Scientist: The target is peptide deformylase: MSVHGGIGIAAPQVGWWTRVFCFGIDDSNERYPAANPIPFSMWINPEIDTSACHETNWMWEGCLSVPGMRGWVERPSECILRGLDENGKLREVYLDGLSARIAQHEFDHLDGILFPQRTPGLEFIVPAASFEEKDRWAPQWPSEGSRSTALGELSPVI

The starting design is a 66-residue minibinder: MLTAEEIVEFRQLIEEQEAEVRRENPGGLSPQEVSKRAMMNALGILVARKAGIPLDEAFKRLPISF

Structure prediction before any mutation:
Amino acid sequence: MSVHGGIGIAAPQVGWWTRVFCFGIDDSNERYPAANPIPFSMWINPEIDTSACHETNWMWEGCLSVPGMRGWVERPSECILRGLDENGKLREVYLDGLSARIAQHEFDHLDGILFPQRTPGLEFIVPAASFEEKDRWAPQWPSEGSRSTALGELSPVI
Amino acid sequence: MLTAEEIVEFRQLIEEQEAEVRRENPGGLSPQEVSKRAMMNALGILVARKAGIPLDEAFKRLPISF
Repeated sequence: MSVHGGIGIAAPQVGWWTRVFCFGIDDSNERYPAANPIPFSMWINPEIDTSACHETNWMWEGCLSVPGMRGWVERPSECILRGLDENGKLREVYLDGLSARIAQHEFDHLDGILFPQRTPGLEFIVPAASFEEKDRWAPQWPSEGSRSTALGELSPVI
Repeated sequence: MLTAEEIVEFRQLIEEQEAEVRRENPGGLSPQEVSKRAMMNALGILVARKAGIPLDEAFKRLPISF
């Protein structure tokens, strides 16, 4: 019936301007214990603002729209997310860590942007199966932190 | 952009899906899990209606993350 195992889901851009996504981080997300929990919630007609953010981080991203692949992606580390909830009420939240990462990933889907488009090049996109052999990758390939960062984790913040 | 009318319709769809999720899970789910599944189901249904495609096809096209 549904795809209930994910932490984020967005309406694809299909010629309708259906700007809705959902995401949440709860007790099932043990991979990022420093992440601020956020209830799974719906964001309607959202806007995202990274203009005040001067730092980035890196994360391995994946989604069902790009099956079998992962991307090593750099994004702003914080953002402000604004939009309507499922009751039509305006809200605004400050996001950092994993929440900021998920929100930016999902927001991109609304504009038809997939994570490979946010990488510097093809070497930053790998088959998901290759993660079983990450220890065989060159230490700094494709860039610093990629080998040592697990799926679902952010690179160390300097 | 969803209009105010479309948001009302979508909210109604979410409520219908909450009832359906509860019916399909008589052993009980937390209110948060019911809400999550209902929202995801409702989004897939909305996409199917807007795109004019079968529901199973709409769910295949939803970008599920992590």

Where do they meet?

Colleague: The binder's first helix covers target Val20, Met42 and Ile44, its second lies against target His4, Ile9 and Phe40, and its tail reaches target His105 and Glu106. All structures and binding outcomes here are computed, not measured.

Scientist: Each round changes the running best binder. Is valine in place of Leu2 neutral for binding?

Colleague: Yes, it is predicted to be neutral, so leucine stays. In the binder's opening loop, the shorter valine loses target Val20 but keeps Thr18, Ile44 and the backbone hydrogen bond to Asn45, which may be enough.

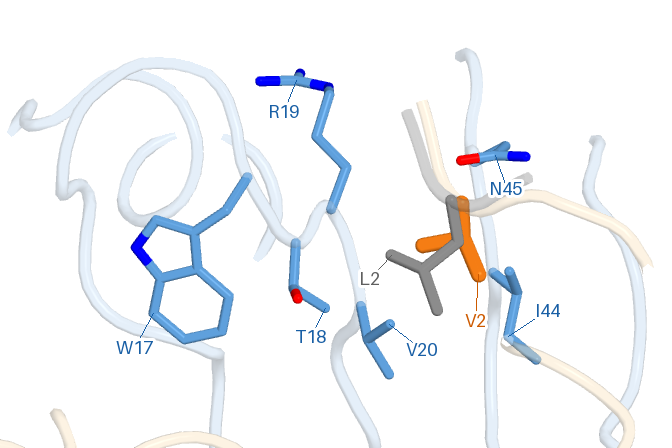
Valine in place of Leu2, with the old side chain gray, the new orange, and target residues including Thr18, Val20 and Ile44 blue. Throughout, dashed lines are the polar contacts of just the one model drawn; the text follows the consensus of the predictions, so the two can differ.

Scientist: Could leucine in place of Arg37 give a tighter hold?

Colleague: No, the modelled hold is looser. This second-helix arginine rests against target His4, while leucine finds no steady partner, perhaps for lack of reach.

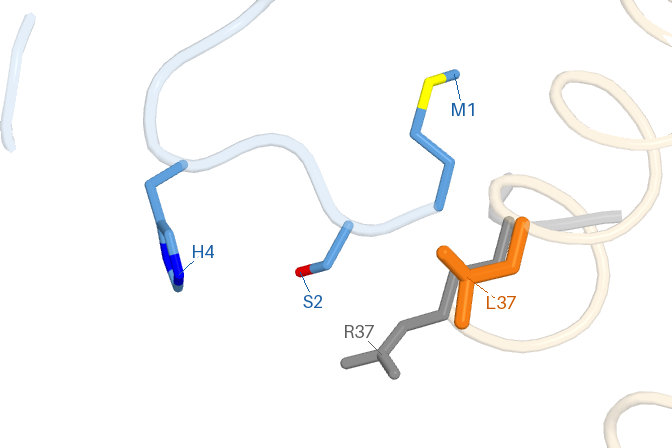
Leucine in place of Arg37, near target Met1, Ser2 and His4.

Scientist: With phenylalanine in place of Leu43, is the binder a weaker or stronger partner?

Colleague: Weaker, the prediction suggests. The ring keeps this second-helix position's contacts with target Ile9, Ala10, Ala11 and Val20 and adds Trp16. However, binder Leu46 and Val47 lose target Thr18 and Ala11 respectively, so its bulk may displace its neighbours.

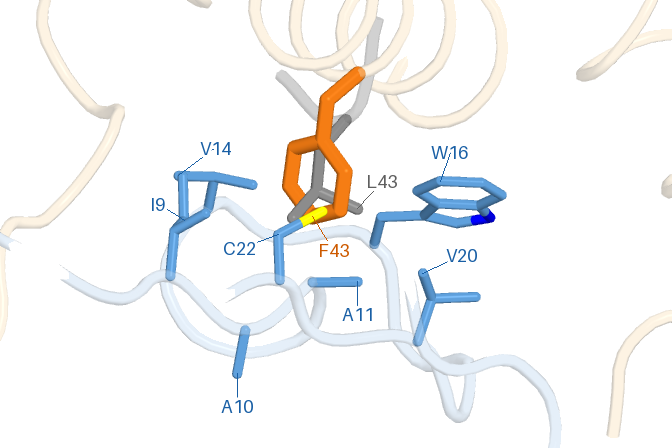
Phenylalanine in place of Leu43, among target Ile9, Trp16 and Val20.

Scientist: How would binding shift with leucine in place of Phe10?

Colleague: It is predicted to strengthen, making this the running best. Both side chains reach from the first helix to target Val20, Met42 and Ile44, so their partners don't explain the gain. The smaller leucine may let the binder settle better: binder Pro63 gains a backbone hydrogen bond with target Ala10.

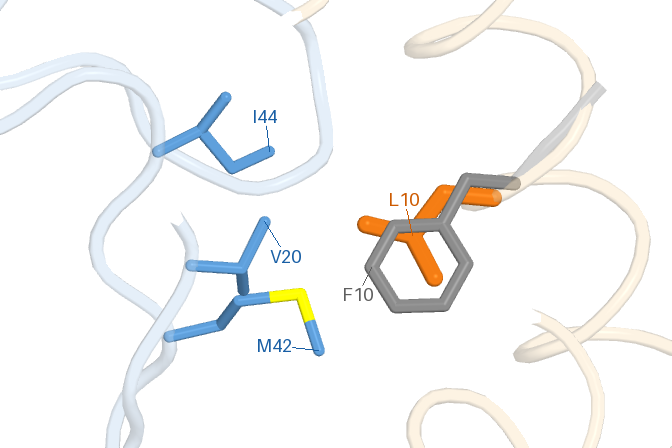
Leucine in place of Phe10, facing target Val20, Met42 and Ile44.

Scientist: Is phenylalanine in place of Met39 a neutral change?

Colleague: Yes, neutral as modelled, and methionine stays. This second-helix position trades target Phe40 and Ser41 for Ile9, Val20, Phe21 and Cys22. Meanwhile binder Leu10 loses target Val20 and Met42, so gains and losses may cancel.

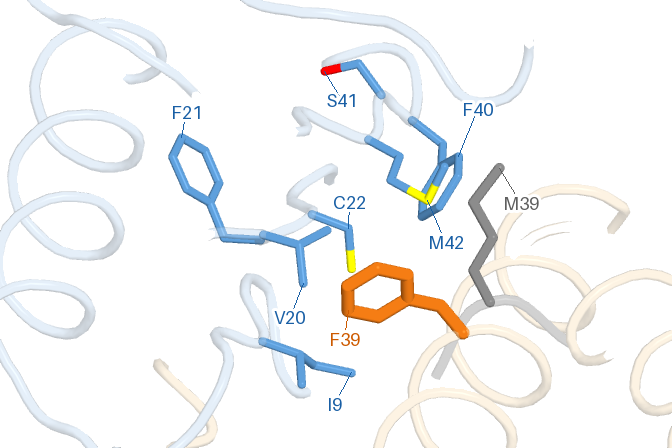
Phenylalanine in place of Met39, with target Val20, Cys22, Phe40 and Met42.

Scientist: Could glycine in place of Ala4, with lysine in place of Arg11, tighten the hold?

Colleague: Yes, a tighter hold is predicted, and both first-helix replacements join the running best. Arginine only grazes target Glu86 and Asn87, whereas lysine donates a hydrogen bond to Asn87. Binder Arg61 also gains target Pro12. Position 4 has no steady contact either way, but neither replacement is tested alone, so the credit can't be divided.

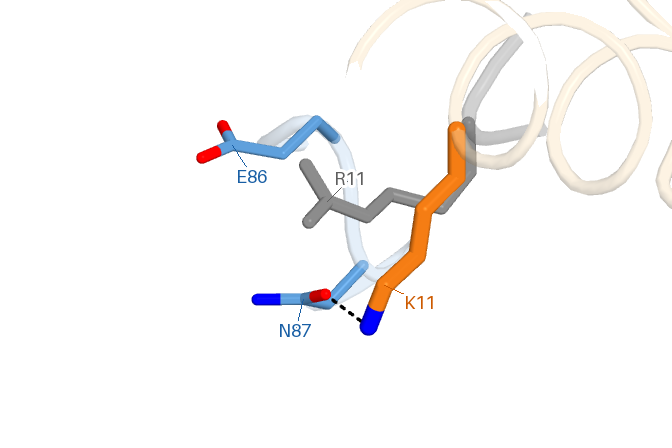
Lysine in place of Arg11, beside target Glu86 and Asn87.

Scientist: Do alanine in place of Arg61 and phenylalanine in place of Leu62 make a weaker or stronger partner?

Colleague: Weaker, by the prediction. Binder Arg61, in the third helix, touches target Pro12, and the tail's Leu62 touches target Ile9 and Pro12. Neither new residue holds a steady contact, and the binder shifts on the target. Either replacement could be responsible.

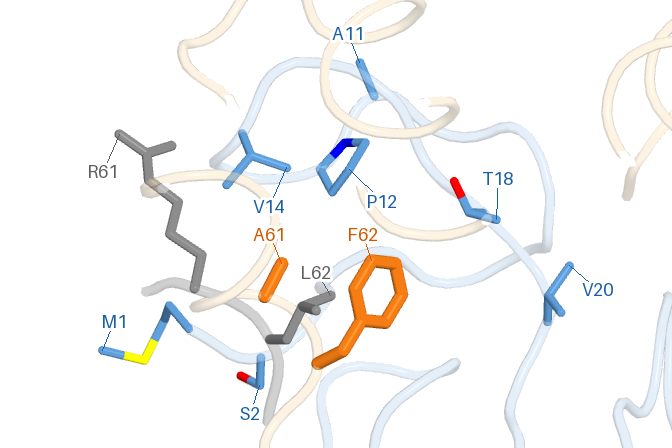
Alanine in place of Arg61 and phenylalanine in place of Leu62, with target Ala11, Pro12 and Val14.

Scientist: How would binding shift with isoleucine in place of Leu13 and glycine in place of Pro63?

Colleague: It is expected to stay about level, so neither is kept. First-helix position 13 has no lasting target contact before or after. In the tail, glycine gives up proline's packing against target Ala10, Pro12 and His109 but preserves the backbone hydrogen bond to Ala10, which may matter more.

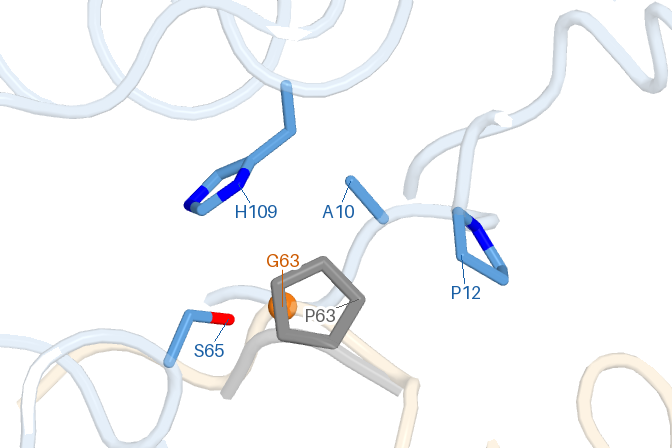
Glycine in place of Pro63, near target Ala10, Pro12 and His109.

Scientist: Is phenylalanine in place of Leu62 neutral by itself?

Colleague: No, it is predicted to be detrimental. The ring meets target Ile7 instead of Ile9 and Pro12, and the binder again shifts, even with Arg61 intact. An aromatic side chain seems to fit poorly where leucine sits.

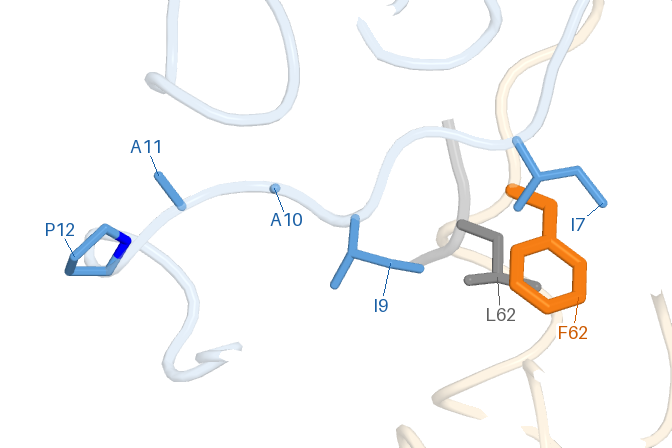
Phenylalanine in place of Leu62, with target Ile7, Ile9 and Pro12.

Scientist: Could asparagine in place of both Lys11 and Arg37 give a tighter hold?

Colleague: No, the computed hold loosens. Binder Asn11 hydrogen-bonds to target Asn87 and the Glu86 backbone, but binder Asn37 only brushes the target's first residues, including His4. Given the earlier leucine result, position 37 is the likelier cause, though this round doesn't isolate it.

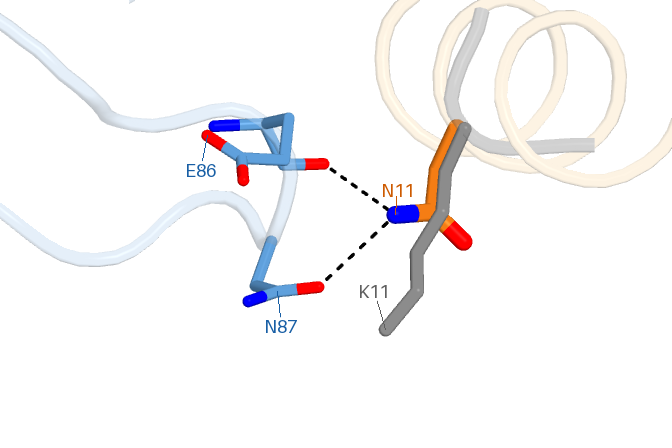
Asparagine in place of Lys11, beside target Glu86 and Asn87.

Scientist: With glutamine in place of Lys36 and glutamate in place of Phe66, is the partner weaker or stronger?

Colleague: Weaker, it appears from the modelling. On the second helix, glutamine keeps target Phe40 but loses lysine's hydrogen bonds to the backbone of target His4 and Gly6. At the tail's tip, glutamate loses the ring's contact with target Arg31 and forms a salt bridge with target Arg70. That apparently doesn't cover the losses, and either replacement could be at fault.

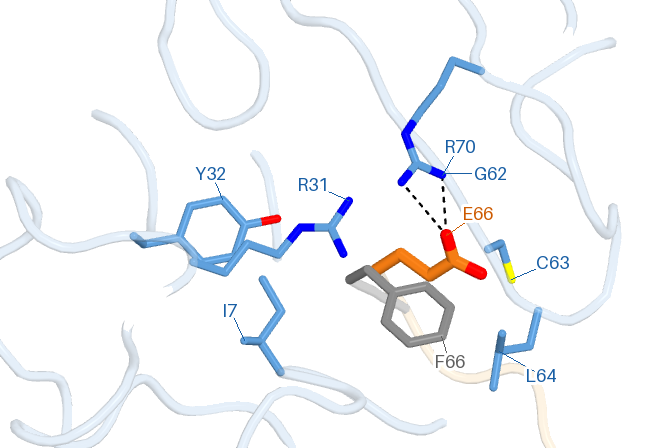
Glutamate in place of Phe66, among target Arg31, Tyr32, Leu64 and Arg70.

Scientist: How would binding shift with only glycine in place of Pro63?

Colleague: Little shift is predicted, and proline stays. Again the ring's packing goes and binder Leu62 loses target Pro12, while the bond to target Ala10 survives. A backbone hydrogen bond needs no side chain, which may explain the tolerance.

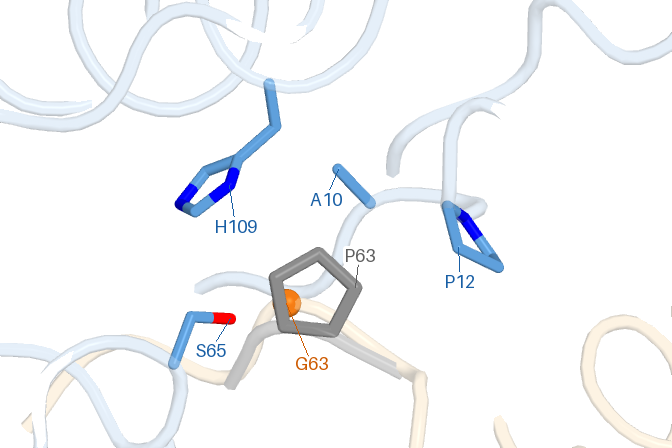
Glycine in place of Pro63, with target Ala10, Pro12, Ser65 and His109.

Scientist: Is glutamine in place of Ile14, together with glycine in place of Pro63, neutral?

Colleague: No, it is predicted to be severely detrimental. Glycine behaves as it does alone, which points to glutamine. On the first helix, isoleucine sits against target Met42 and Glu86, while polar glutamine hardly engages either, probably sacrificing hydrophobic packing on the methionine.

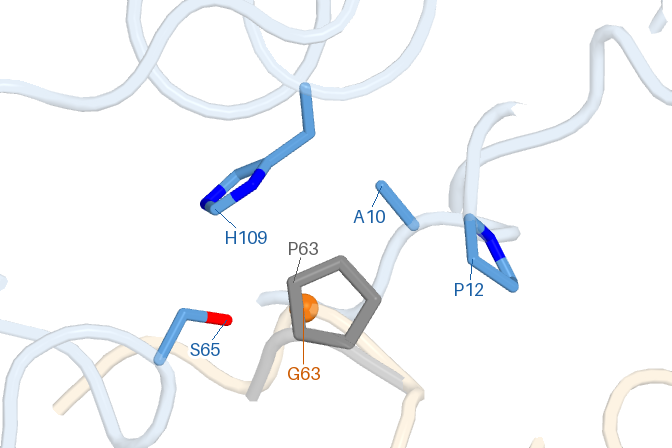
Glycine in place of Pro63, beside target Ala10, Pro12 and His109.

Scientist: Could tyrosine in place of Leu2 and lysine in place of Arg37 tighten the hold?

Colleague: No, a looser hold is expected. Tyrosine keeps target Ile44 and the bond to Asn45 but loses Thr18, Arg19 and Val20. Lysine loses target His4 despite sharing arginine's charge. Both losses could contribute.

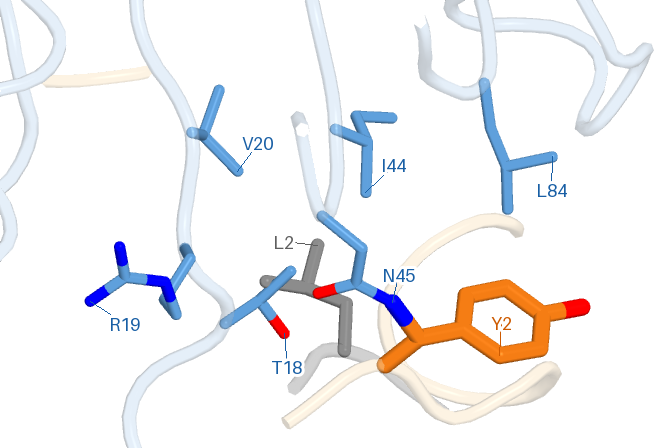
Tyrosine in place of Leu2, near target Thr18, Val20, Ile44 and Asn45.

Scientist: Does arginine in place of Ile14 make a weaker or stronger partner?

Colleague: Far weaker, as modelled. Arginine keeps target Glu86 but leaves Met42, and it hydrogen-bonds to target Asn87 while binder Lys11 loses that bond. As with glutamine, a polar side chain seems a poor match for the methionine surface.

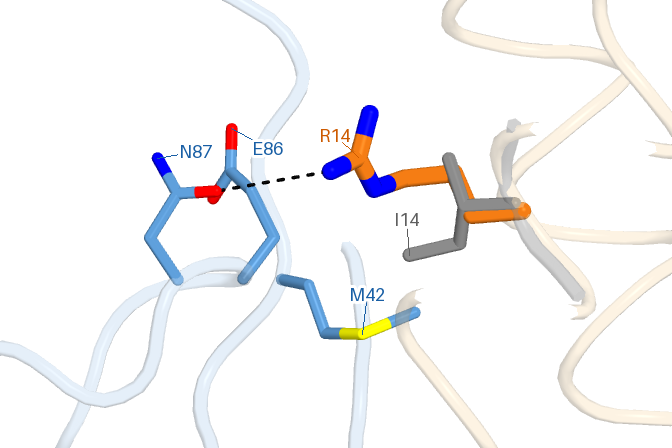
Arginine in place of Ile14, with target Met42, Glu86 and Asn87.

Scientist: How would binding shift with leucine in place of Glu6?

Colleague: It is predicted to weaken. This first-helix glutamate lies against target Trp16, whereas leucine only skims target Trp17, Val20 and Ile44. Binder Leu2 also loses target Thr18 and Val20, so the replacement may unsettle nearby packing despite some new contacts elsewhere.

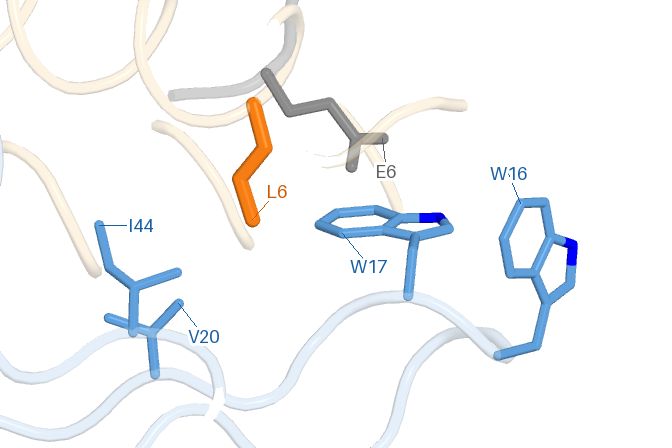
Leucine in place of Glu6, near target Trp16, Trp17, Val20 and Ile44.

Scientist: Which design is best overall?

Colleague: The one with glycine in place of Ala4, leucine in place of Phe10 and lysine in place of Arg11. It is predicted to bind far better than the start, with a confidently modelled interface: MLTGEEIVELKQLIEEQEAEVRRENPGGLSPQEVSKRAMMNALGILVARKAGIPLDEAFKRLPISF

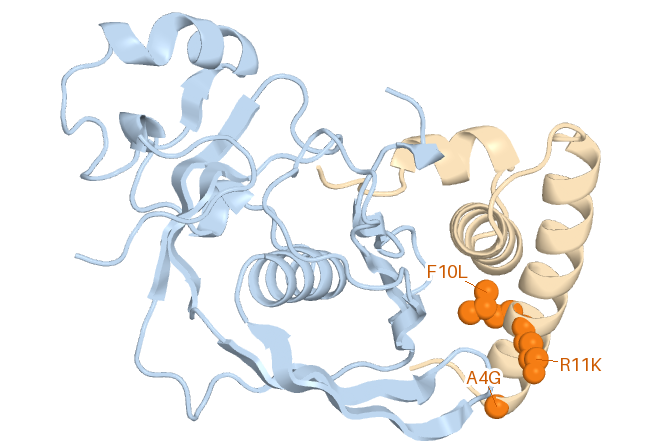
The final complex, with the target pale blue, the binder pale orange and side chains that differ from the start as orange spheres.

Scientist: What does this target want from a binder?

Colleague: The predictions favor aliphatic side chains on its hydrophobic surface: binder Leu10 and especially Ile14 against target Met42, and binder Leu43 and Leu62 against target Ile9. Around these, they favor binder Arg37 on target His4 and binder Glu6 on target Trp16. Less certainly, they favor binder Lys11 and Lys36 as hydrogen-bond donors. The tail's backbone pairs with the target, and at binder position 63 that seems to outweigh the side chain.

They tolerate valine at binder position 2 and phenylalanine at 39, but disfavor phenylalanine at 10, 43 and 62, shorter side chains at 37 and, most strongly, polar or charged ones at 14.